Design review of an antibody Fv against a DUF1572 domain-containing protein

The target was a bacterial DUF1572 domain-containing protein: MNTQYSTPLPNDLIAVWISVFERQKAFGEHAFNQLSDEQFFAILAPGLNSCAIIANHLAGNMTSRFTDFLTTDGEKPDRDRDREFDPPASHTPEERAKIMQRWEQGWGVLMGTLNGLTIDDIGKTVTIRSVPHPVHAAVARQLDHYSFHIGQINIIARQLVGTDNWQWFTLAPGGTKAFNAKLMGG

The starting Fv, with heavy (H:) and light (L:) chains each numbered sequentially and target residues left unprefixed, was: VH: EVKLVESGGGLVQPGGSLRLACATSGFAFNYYAYSWVRQPPGKALEWLGFIRSRAYGYTTEYSASVKGRFTISRDNSQSSLYLQMNTLRAEDSATYYCARQQFFLRGGLDYWGQGTLVTVSA VL: DIVMTQSPSSLAVSAGEKVTMNCKSSQSLVWSENGNSLLAWYQQKPGQSPKLLIYWAPIRQSGVPDRFTGSGSGTDFALTISSVQAEDLAVYYCKQSLSLPTFGGGTKLEIK

Co-folded model of the target and the binder:
Amino acid sequence: MNTQYSTPLPNDLIAVWISVFERQKAFGEHAFNQLSDEQFFAILAPGLNSCAIIANHLAGNMTSRFTDFLTTDGEKPDRDRDREFDPPASHTPEERAKIMQRWEQGWGVLMGTLNGLTIDDIGKTVTIRSVPHPVHAAVARQLDHYSFHIGQINIIARQLVGTDNWQWFTLAPGGTKAFNAKLMGG
Amino acid sequence: EVKLVESGGGLVQPGGSLRLACATSGFAFNYYAYSWVRQPPGKALEWLGFIRSRAYGYTTEYSASVKGRFTISRDNSQSSLYLQMNTLRAEDSATYYCARQQFFLRGGLDYWGQGTLVTVSA
Amino acid sequence: DIVMTQSPSSLAVSAGEKVTMNCKSSQSLVWSENGNSLLAWYQQKPGQSPKLLIYWAPIRQSGVPDRFTGSGSGTDFALTISSVQAEDLAVYYCKQSLSLPTFGGGTKLEIK
């Protein structure tokens, strides 16, 4: 006889934010983990961004927005946003590892910031490029922005890997009826 | 560099107590869940329990083999995980590992310590 | 608890050969939230701690060589090493995380 446990639901606004960002990180990494090093750096067509470029951009954005979140502008003076979009000069495993290290550091800054917030912080004012936002709007802005880029990562990676070899993080297209019948009919 | 280091193992009499520690470094400790896993000499791995992250209220779950006798706790200010073992039995003799759970729910255990040996004998 | 059964308990092969080892669960590991099978594979080399190879059945952990492939869903799973190398000498464990986690008994791989 098996005892199955359920994961508790997040029960406050900050916990909900953390759980959504957690899923974004996992969704992006699930895509990266299916890519060869060559595919990680591949640009699908002129003018598009590789998974490597987007990962580096997200890392820079998270670090900029969430370092000293309550007390400094969300666009840090030492951020080089334009360079985040430069294709890496080398496509080596070492360069991929450097990008993924920055990715991990960026998520660490974001999650550390959210973990340190209390409900009393939600209405405080922060600035991004000198534009004021209440904390909850600033966080929502980044939830929206990162979801956009995670979507880009997934479509790029799926194109490179090919549909027959792609492992889905969510339900695969065409499987919804069977899955729902099993879950809801059972 | 991600590191987990267990300590506190040793020889203990049946019915005794022992507290293991898992010191961590090189990553943001507070955002992960952690498991304890043991391995008796020459035997398979056995999962013992985990402690969840802040998003899930730092709640714990335990295997039936240790529930009621073992308690997992975390000190986020010291980036440390603990296993309090009470009412020890000979079958609790094993190498004890702490392990970090992947950031997302129900992922694998992606980093492990080197283990600390616990021997329960009269 | 969900019982995880691994087979064979041990095997020996020459370097360069393809090997497949199996893991069977006593019930489906399909997670109702997203349809993935919650099965992971770990490698434990002699004298070392376990290392995560595969999670959610086929997903390779970062840094794991592509000669390691996870497959299967539901109750029947396999780990395949397409061209075994000397450093692959280890015991391999499967683990489910649909319920309170349980490990299989392990498959010991030796290189002739």

All structures and binding outcomes here came from prediction rather than measurement.

The first step was H:F50→Y/H:R54→Y, both in CDR-H2. H:F50 had packed against Y5, while H:R54 had leaned on N115 and hydrogen-bonded to the backbone of L114 and N115. Our model estimated that the pair greatly diminished binding. No reliable pose emerged. Tyrosine may have been a poor substitute for arginine's flexible hydrogen-bond donor, but the two edits were not separated.

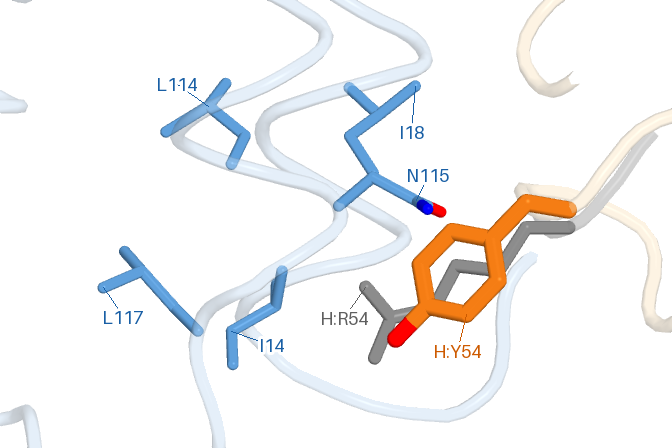
H:R54→Y laid onto the earlier pose near I14, I18, L114 and N115, with the old side chain gray, the new one orange and target residues blue. The close-ups each come from a single predicted structure, whose polar contacts are dashed; the text follows the consensus of the predictions, so the two can differ.

Next came H:Y56→T/L:W31→Y/L:S97→L. H:Y56, in CDR-H2, had rested on T7 and P10 of the target's N-terminal loop, while L:W31 in CDR-L1 and L:S97 in CDR-L3 had only grazed F179 and Y5, respectively. Scored against the target, the variant showed a predicted loss in affinity. Its placement was uncertain. Threonine may have been too short to cover the loop, though any of the edits could have contributed.

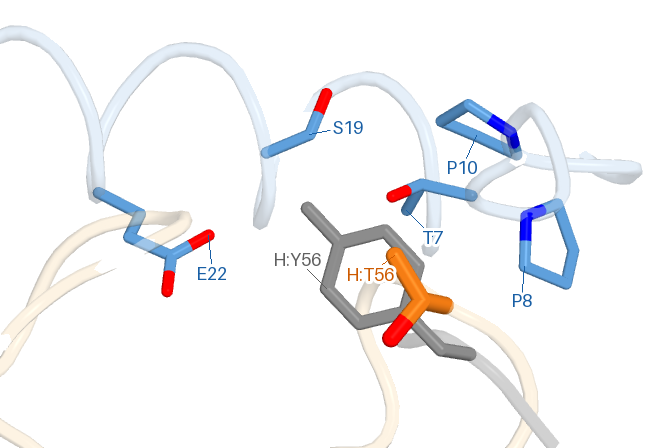
H:Y56→T with target residues T7, P8 and P10.

H:L105→R changed a CDR-H3 residue that had no consistent target contact. Following this edit, the binder was expected to bind less tightly. The model could not place it with confidence, and the contacts offered no explanation.

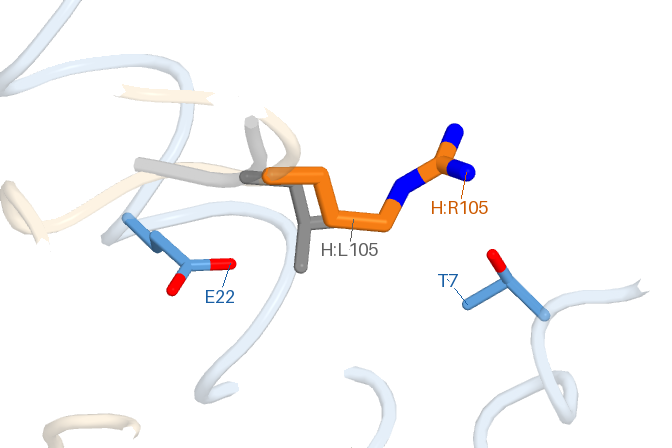
H:L105→R with target residues T7 and E22.

H:F104→Y added a hydroxyl to the neighboring CDR-H3 ring, which had packed on the helical residue E22. With the running best as the baseline, it raised predicted affinity and was carried forward. The tyrosine hydrogen-bonded to R23 and packed against A26 and F169. Elsewhere, H:Y32 gained a hydrogen bond to E104 and H:S53 one to E22. Tyrosine probably suited this mixed surface because it kept the ring while offering arginine a polar partner.

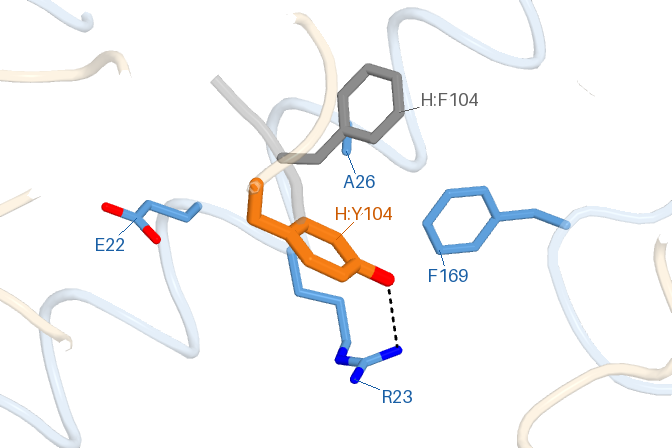
H:F104→Y with target residues E22, R23, A26 and F169.

H:Y56→M returned to the residue lying on T7 and P10. Our model estimated that it sharply diminished binding. No dependable pose was found. Methionine had length but lacked both a flat face and a hydrogen-bond donor, either of which may have helped hold this loop.

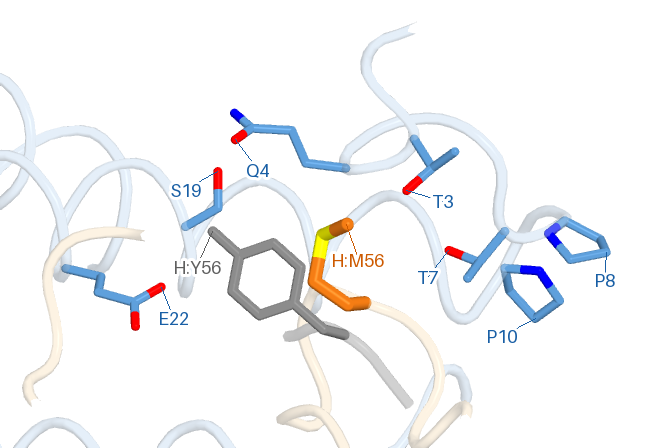
H:Y56→M with target residues T7, P8 and P10.

The following step combined H:S53→T/H:Y56→R/L:S99→F. H:S53 in CDR-H2 had hydrogen-bonded to E22, H:Y56 still lay on T7 and P10, and L:S99 in CDR-L3 had brushed T3 and Y5. The variant showed a large computed gain in affinity and became the running best. H:T53 kept the bond to E22 and added packing against it. H:R56 preserved the loop packing and hydrogen-bonded to the P8 backbone, while L:F99 settled against Q4. H:A28 also engaged E104, although H:R106 lost its bond to the Y5 backbone. Both heavy-chain edits plausibly helped by pairing packing with a hydrogen bond, but neither was tested alone.

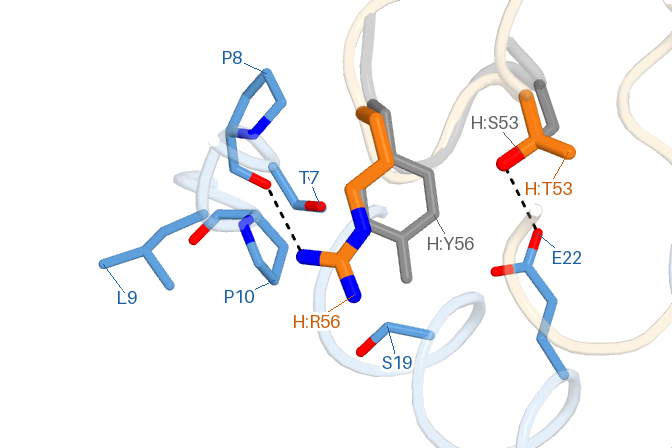
H:Y56→R and H:S53→T with target residues T7, P8, P10 and E22.

In H:A55→Y/H:T59→P/L:E33→L, the CDR-H2 residues H:A55 and H:T59 had packed on the I18–S19 helix surface and on P8, respectively. L:E33 in CDR-L1 had made no lasting contact. Following these edits, the binder was predicted to bind far less tightly. It had no trustworthy pose. Tyrosine may have crowded the helix, or proline may have distorted the heavy-chain backbone.

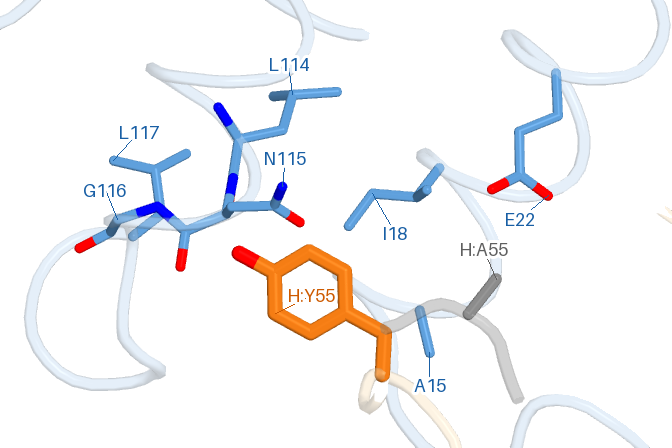
H:A55→Y laid onto the earlier pose near target residues A15, I18 and E22.

H:Y104→D/L:E33→L/L:Y55→T replaced the ring now packed on E22, R23 and F169, the same free glutamate, and a framework tyrosine hydrogen-bonded to H30 and N33. Relative to the running best, the set greatly lowered modelled affinity. H:D104 bonded to Y5 and T7 instead, L:L33 merely grazed L171, and L:T55 had no stable contact. H:F27 and H:A28 also let go of E104. Shortening both tyrosines likely stripped away packing, and an acid near E22 may have been unwelcome.

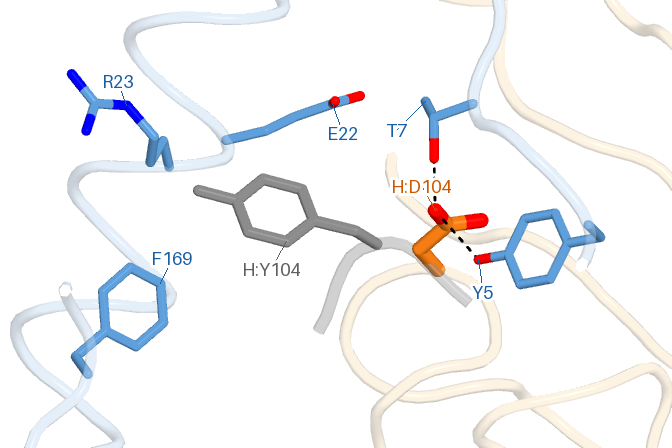
H:Y104→D with target residues Y5, T7, E22, R23 and F169.

H:A55→V/L:S32→M enlarged the alanine on I18 and S19 and a CDR-L1 serine that had skimmed F179 and L183. Our model estimated that binding fell steeply. The valine kept only I18, and the methionine packed on L183. The pose shifted, giving H:R56 a salt bridge with E22 but pulling H:F27 and H:A28 off E104. Even valine may have been too bulky against the helix, though the methionine could have shared the blame.

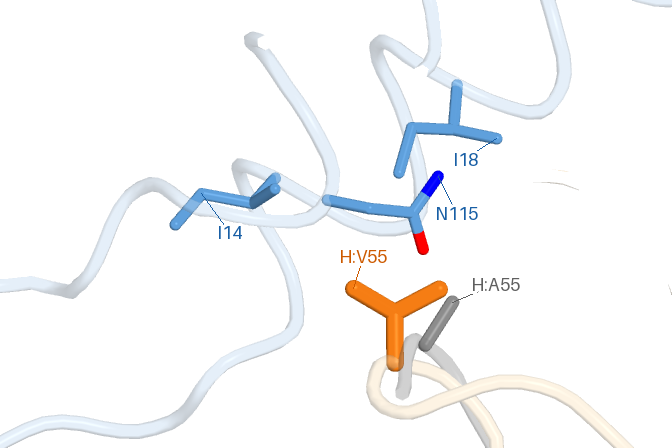
H:A55→V near target residues I14, I18 and N115, with the old binder laid onto the new pose.

L:W31→Y was then tried alone, at a position with no persistent contact in the running best. Scored against the target, it showed a predicted loss in affinity. The tyrosine only brushed F179, and the H:F27 and H:A28 contacts with E104 disappeared. The local contacts did not explain this, so the effect may have been indirect.

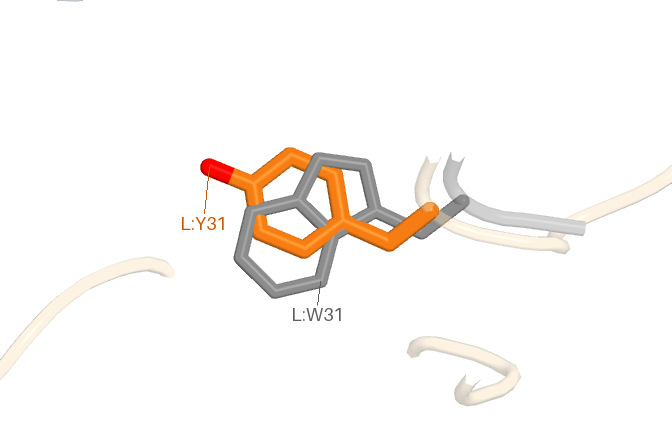
L:W31→Y, with no target residue close enough to be drawn.

H:F103→P/L:S32→P put prolines into CDR-H3, where the phenylalanine had packed on A26 and H30, and CDR-L1, where the serine had skimmed F179 and L183. Following the pair, the binder was expected to bind more tightly, and both edits were kept. H:P103 packed on E22, H:Q102 took up A26, and L:P32 packed on L183, although H:R52, H:R54 and H:R106 each lost a hydrogen bond. The prolines may have stiffened their loops in useful shapes, but their shares were unresolved.

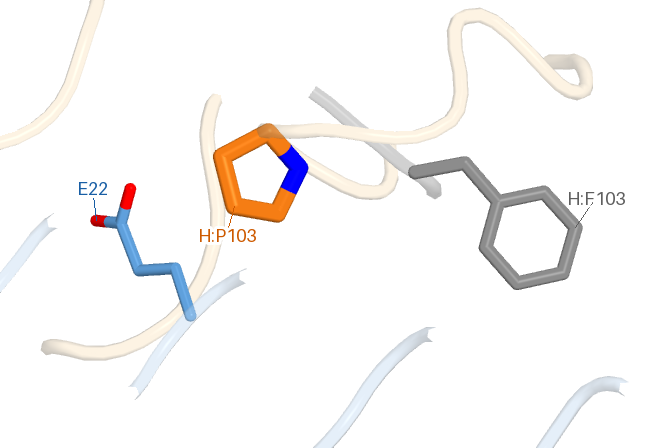
H:F103→P beside target residue E22, with the old binder laid onto the new pose.

H:Y31→W/H:Y32→S altered CDR-H1. H:Y31 had packed on E22, K25 and M111 and bonded to the E22 backbone, while H:Y32 had hydrogen-bonded to K25 and E104. Against the running best, the pair lowered predicted affinity by a wide margin. The tryptophan kept the packing, added W107 and moved its backbone bond there. The serine made no regular contact, and H:F27 and H:A28 stopped packing on E104. Serine was probably too short to bridge the two charged residues, though its effect was not isolated.

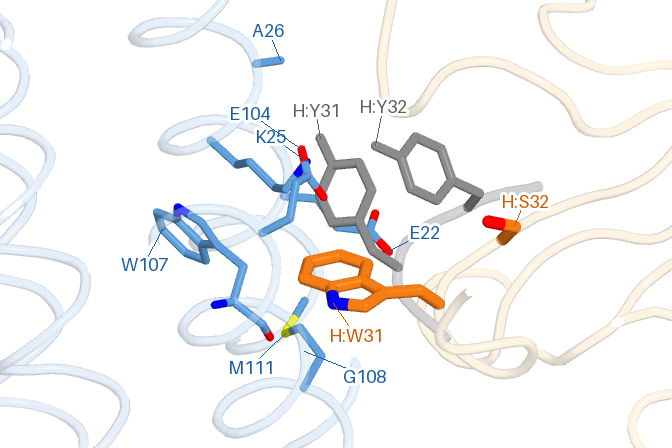
H:Y31→W and H:Y32→S with target residues E22, K25, E104, W107 and M111.

L:N34→L changed a CDR-L1 asparagine that had hydrogen-bonded to the F169 backbone and packed on T170. Our model estimated that it severely diminished binding. The leucine scarcely reached F169, and CDR-H2 lost packing on Y5, P8 and P10. Leucine is close to asparagine in size, so the missing amide was the likely cause.

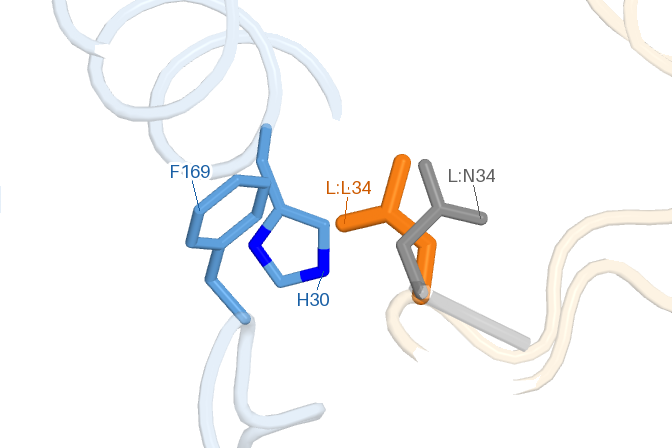
L:N34→L near target residues H30 and F169, with the old binder laid onto the new pose.

In L:W31→Y/L:L98→A, the tryptophan had by now been grazing F179, and the CDR-L3 leucine had lightly touched Q4 and Y5. The variant showed essentially no change in computed affinity and was not adopted. Both replacements remained marginal, beside F179 and Y5, respectively. The earlier cost of L:W31→Y thus seemed to depend on the surrounding sequence.

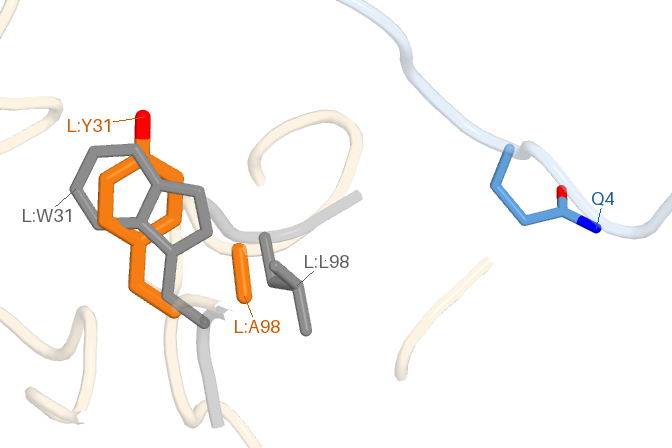
L:L98→A and L:W31→Y with target residue Q4.

L:L98→A/L:F99→S trimmed the same leucine along with the phenylalanine resting on Q4. Following these edits, the binder was expected to bind about as tightly as the running best, which stayed in place. The alanine brushed T3 and Y5, the serine packed on Y5, and H:R54 regained backbone bonds to L114 and N115. This end of the target apparently needed little bulk from either position.

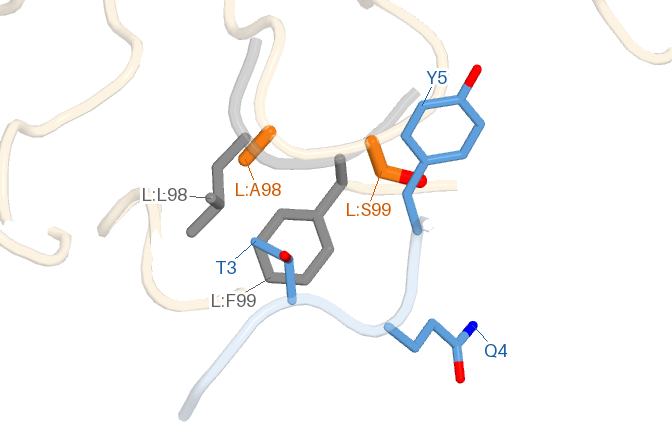
L:F99→S and L:L98→A with target residues T3, Q4 and Y5.

H:A55→Y/L:N34→M revisited the alanine on I18 and S19 and the asparagine holding the F169 backbone. With the running best as the baseline, it lowered predicted affinity drastically. The tyrosine packed on A15, I18 and E22 and bonded to E22, while L:M34 made only a backbone-to-backbone bond with L171. The pose moved, and H:F27 and H:A28 left E104. The added contacts probably could not offset crowding at the helix, loss of the amide, or both.

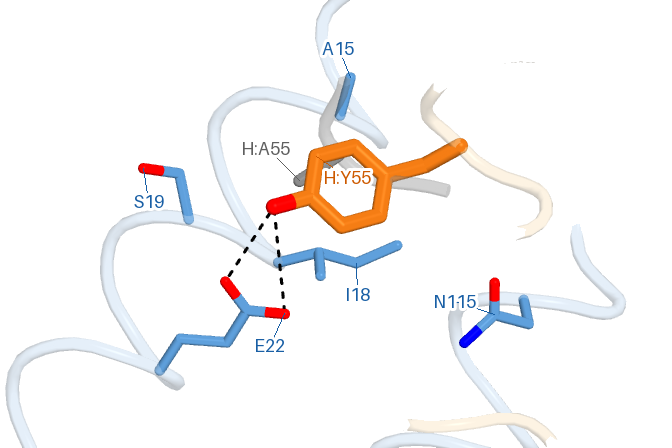
H:A55→Y with target residues A15, I18, S19 and E22.

L:F99→S, on its own, removed the ring on Q4. Our model estimated that binding was about unchanged, and the edit was not kept. The serine again packed on Y5, and H:R54 again bonded to L114 and N115. This suggested that the earlier large gain owed more to H:S53→T/H:Y56→R than to L:S99→F, although the background had since changed.

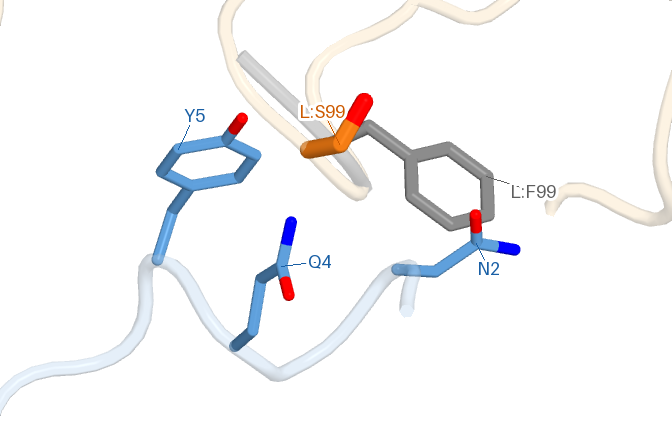
L:F99→S with target residues N2, Q4 and Y5.

The best design overall carried H:S53→T/H:Y56→R/H:F103→P/H:F104→Y/L:S32→P/L:S99→F. It had a confidently modelled interface and was predicted to bind far better than the start.

Its sequence was: VH: EVKLVESGGGLVQPGGSLRLACATSGFAFNYYAYSWVRQPPGKALEWLGFIRTRARGYTTEYSASVKGRFTISRDNSQSSLYLQMNTLRAEDSATYYCARQQPYLRGGLDYWGQGTLVTVSA VL: DIVMTQSPSSLAVSAGEKVTMNCKSSQSLVWPENGNSLLAWYQQKPGQSPKLLIYWAPIRQSGVPDRFTGSGSGTDFALTISSVQAEDLAVYYCKQSLFLPTFGGGTKLEIK

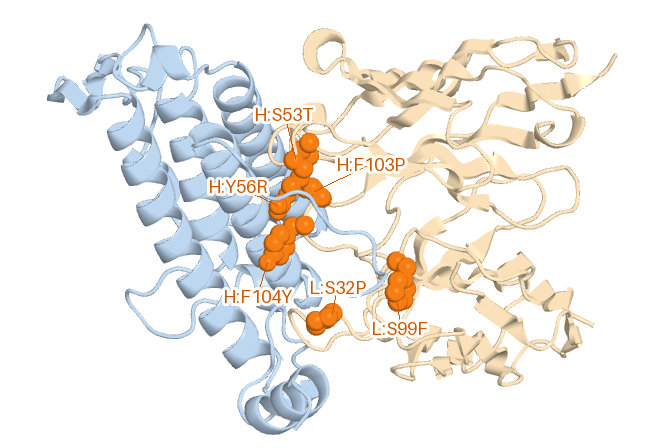
The final complex, with the target pale blue, the binder pale orange and the side chains that differ from the start as orange spheres.

The predictions favored a binder that gripped the helical face around E22 and held the loops on either side. The clearest single-edit evidence supported tyrosine at H:104, for R23, A26 and F169, and asparagine at L:34, for the F169 backbone. The T7–P10 loop appeared to want a long side chain able to donate a hydrogen bond at H:56, with arginine in the best design and methionine strongly disfavored. Combined edits supported a small hydroxyl residue at H:53 for E22, alanine at H:55 against I18 and S19, and prolines at H:103 and L:32. They also favored keeping the tyrosines at H:31 and H:32 around K25 and E104, along with H:F50 on Y5 and H:R54, which ended in a salt bridge with D12. L:98 and L:99 tolerated small residues. The changes to avoid were bulk at H:55, arginine at H:105, a hydrophobic residue at L:34, and anything that drew CDR-H1 away from E104, which repeatedly accompanied weaker predicted binding.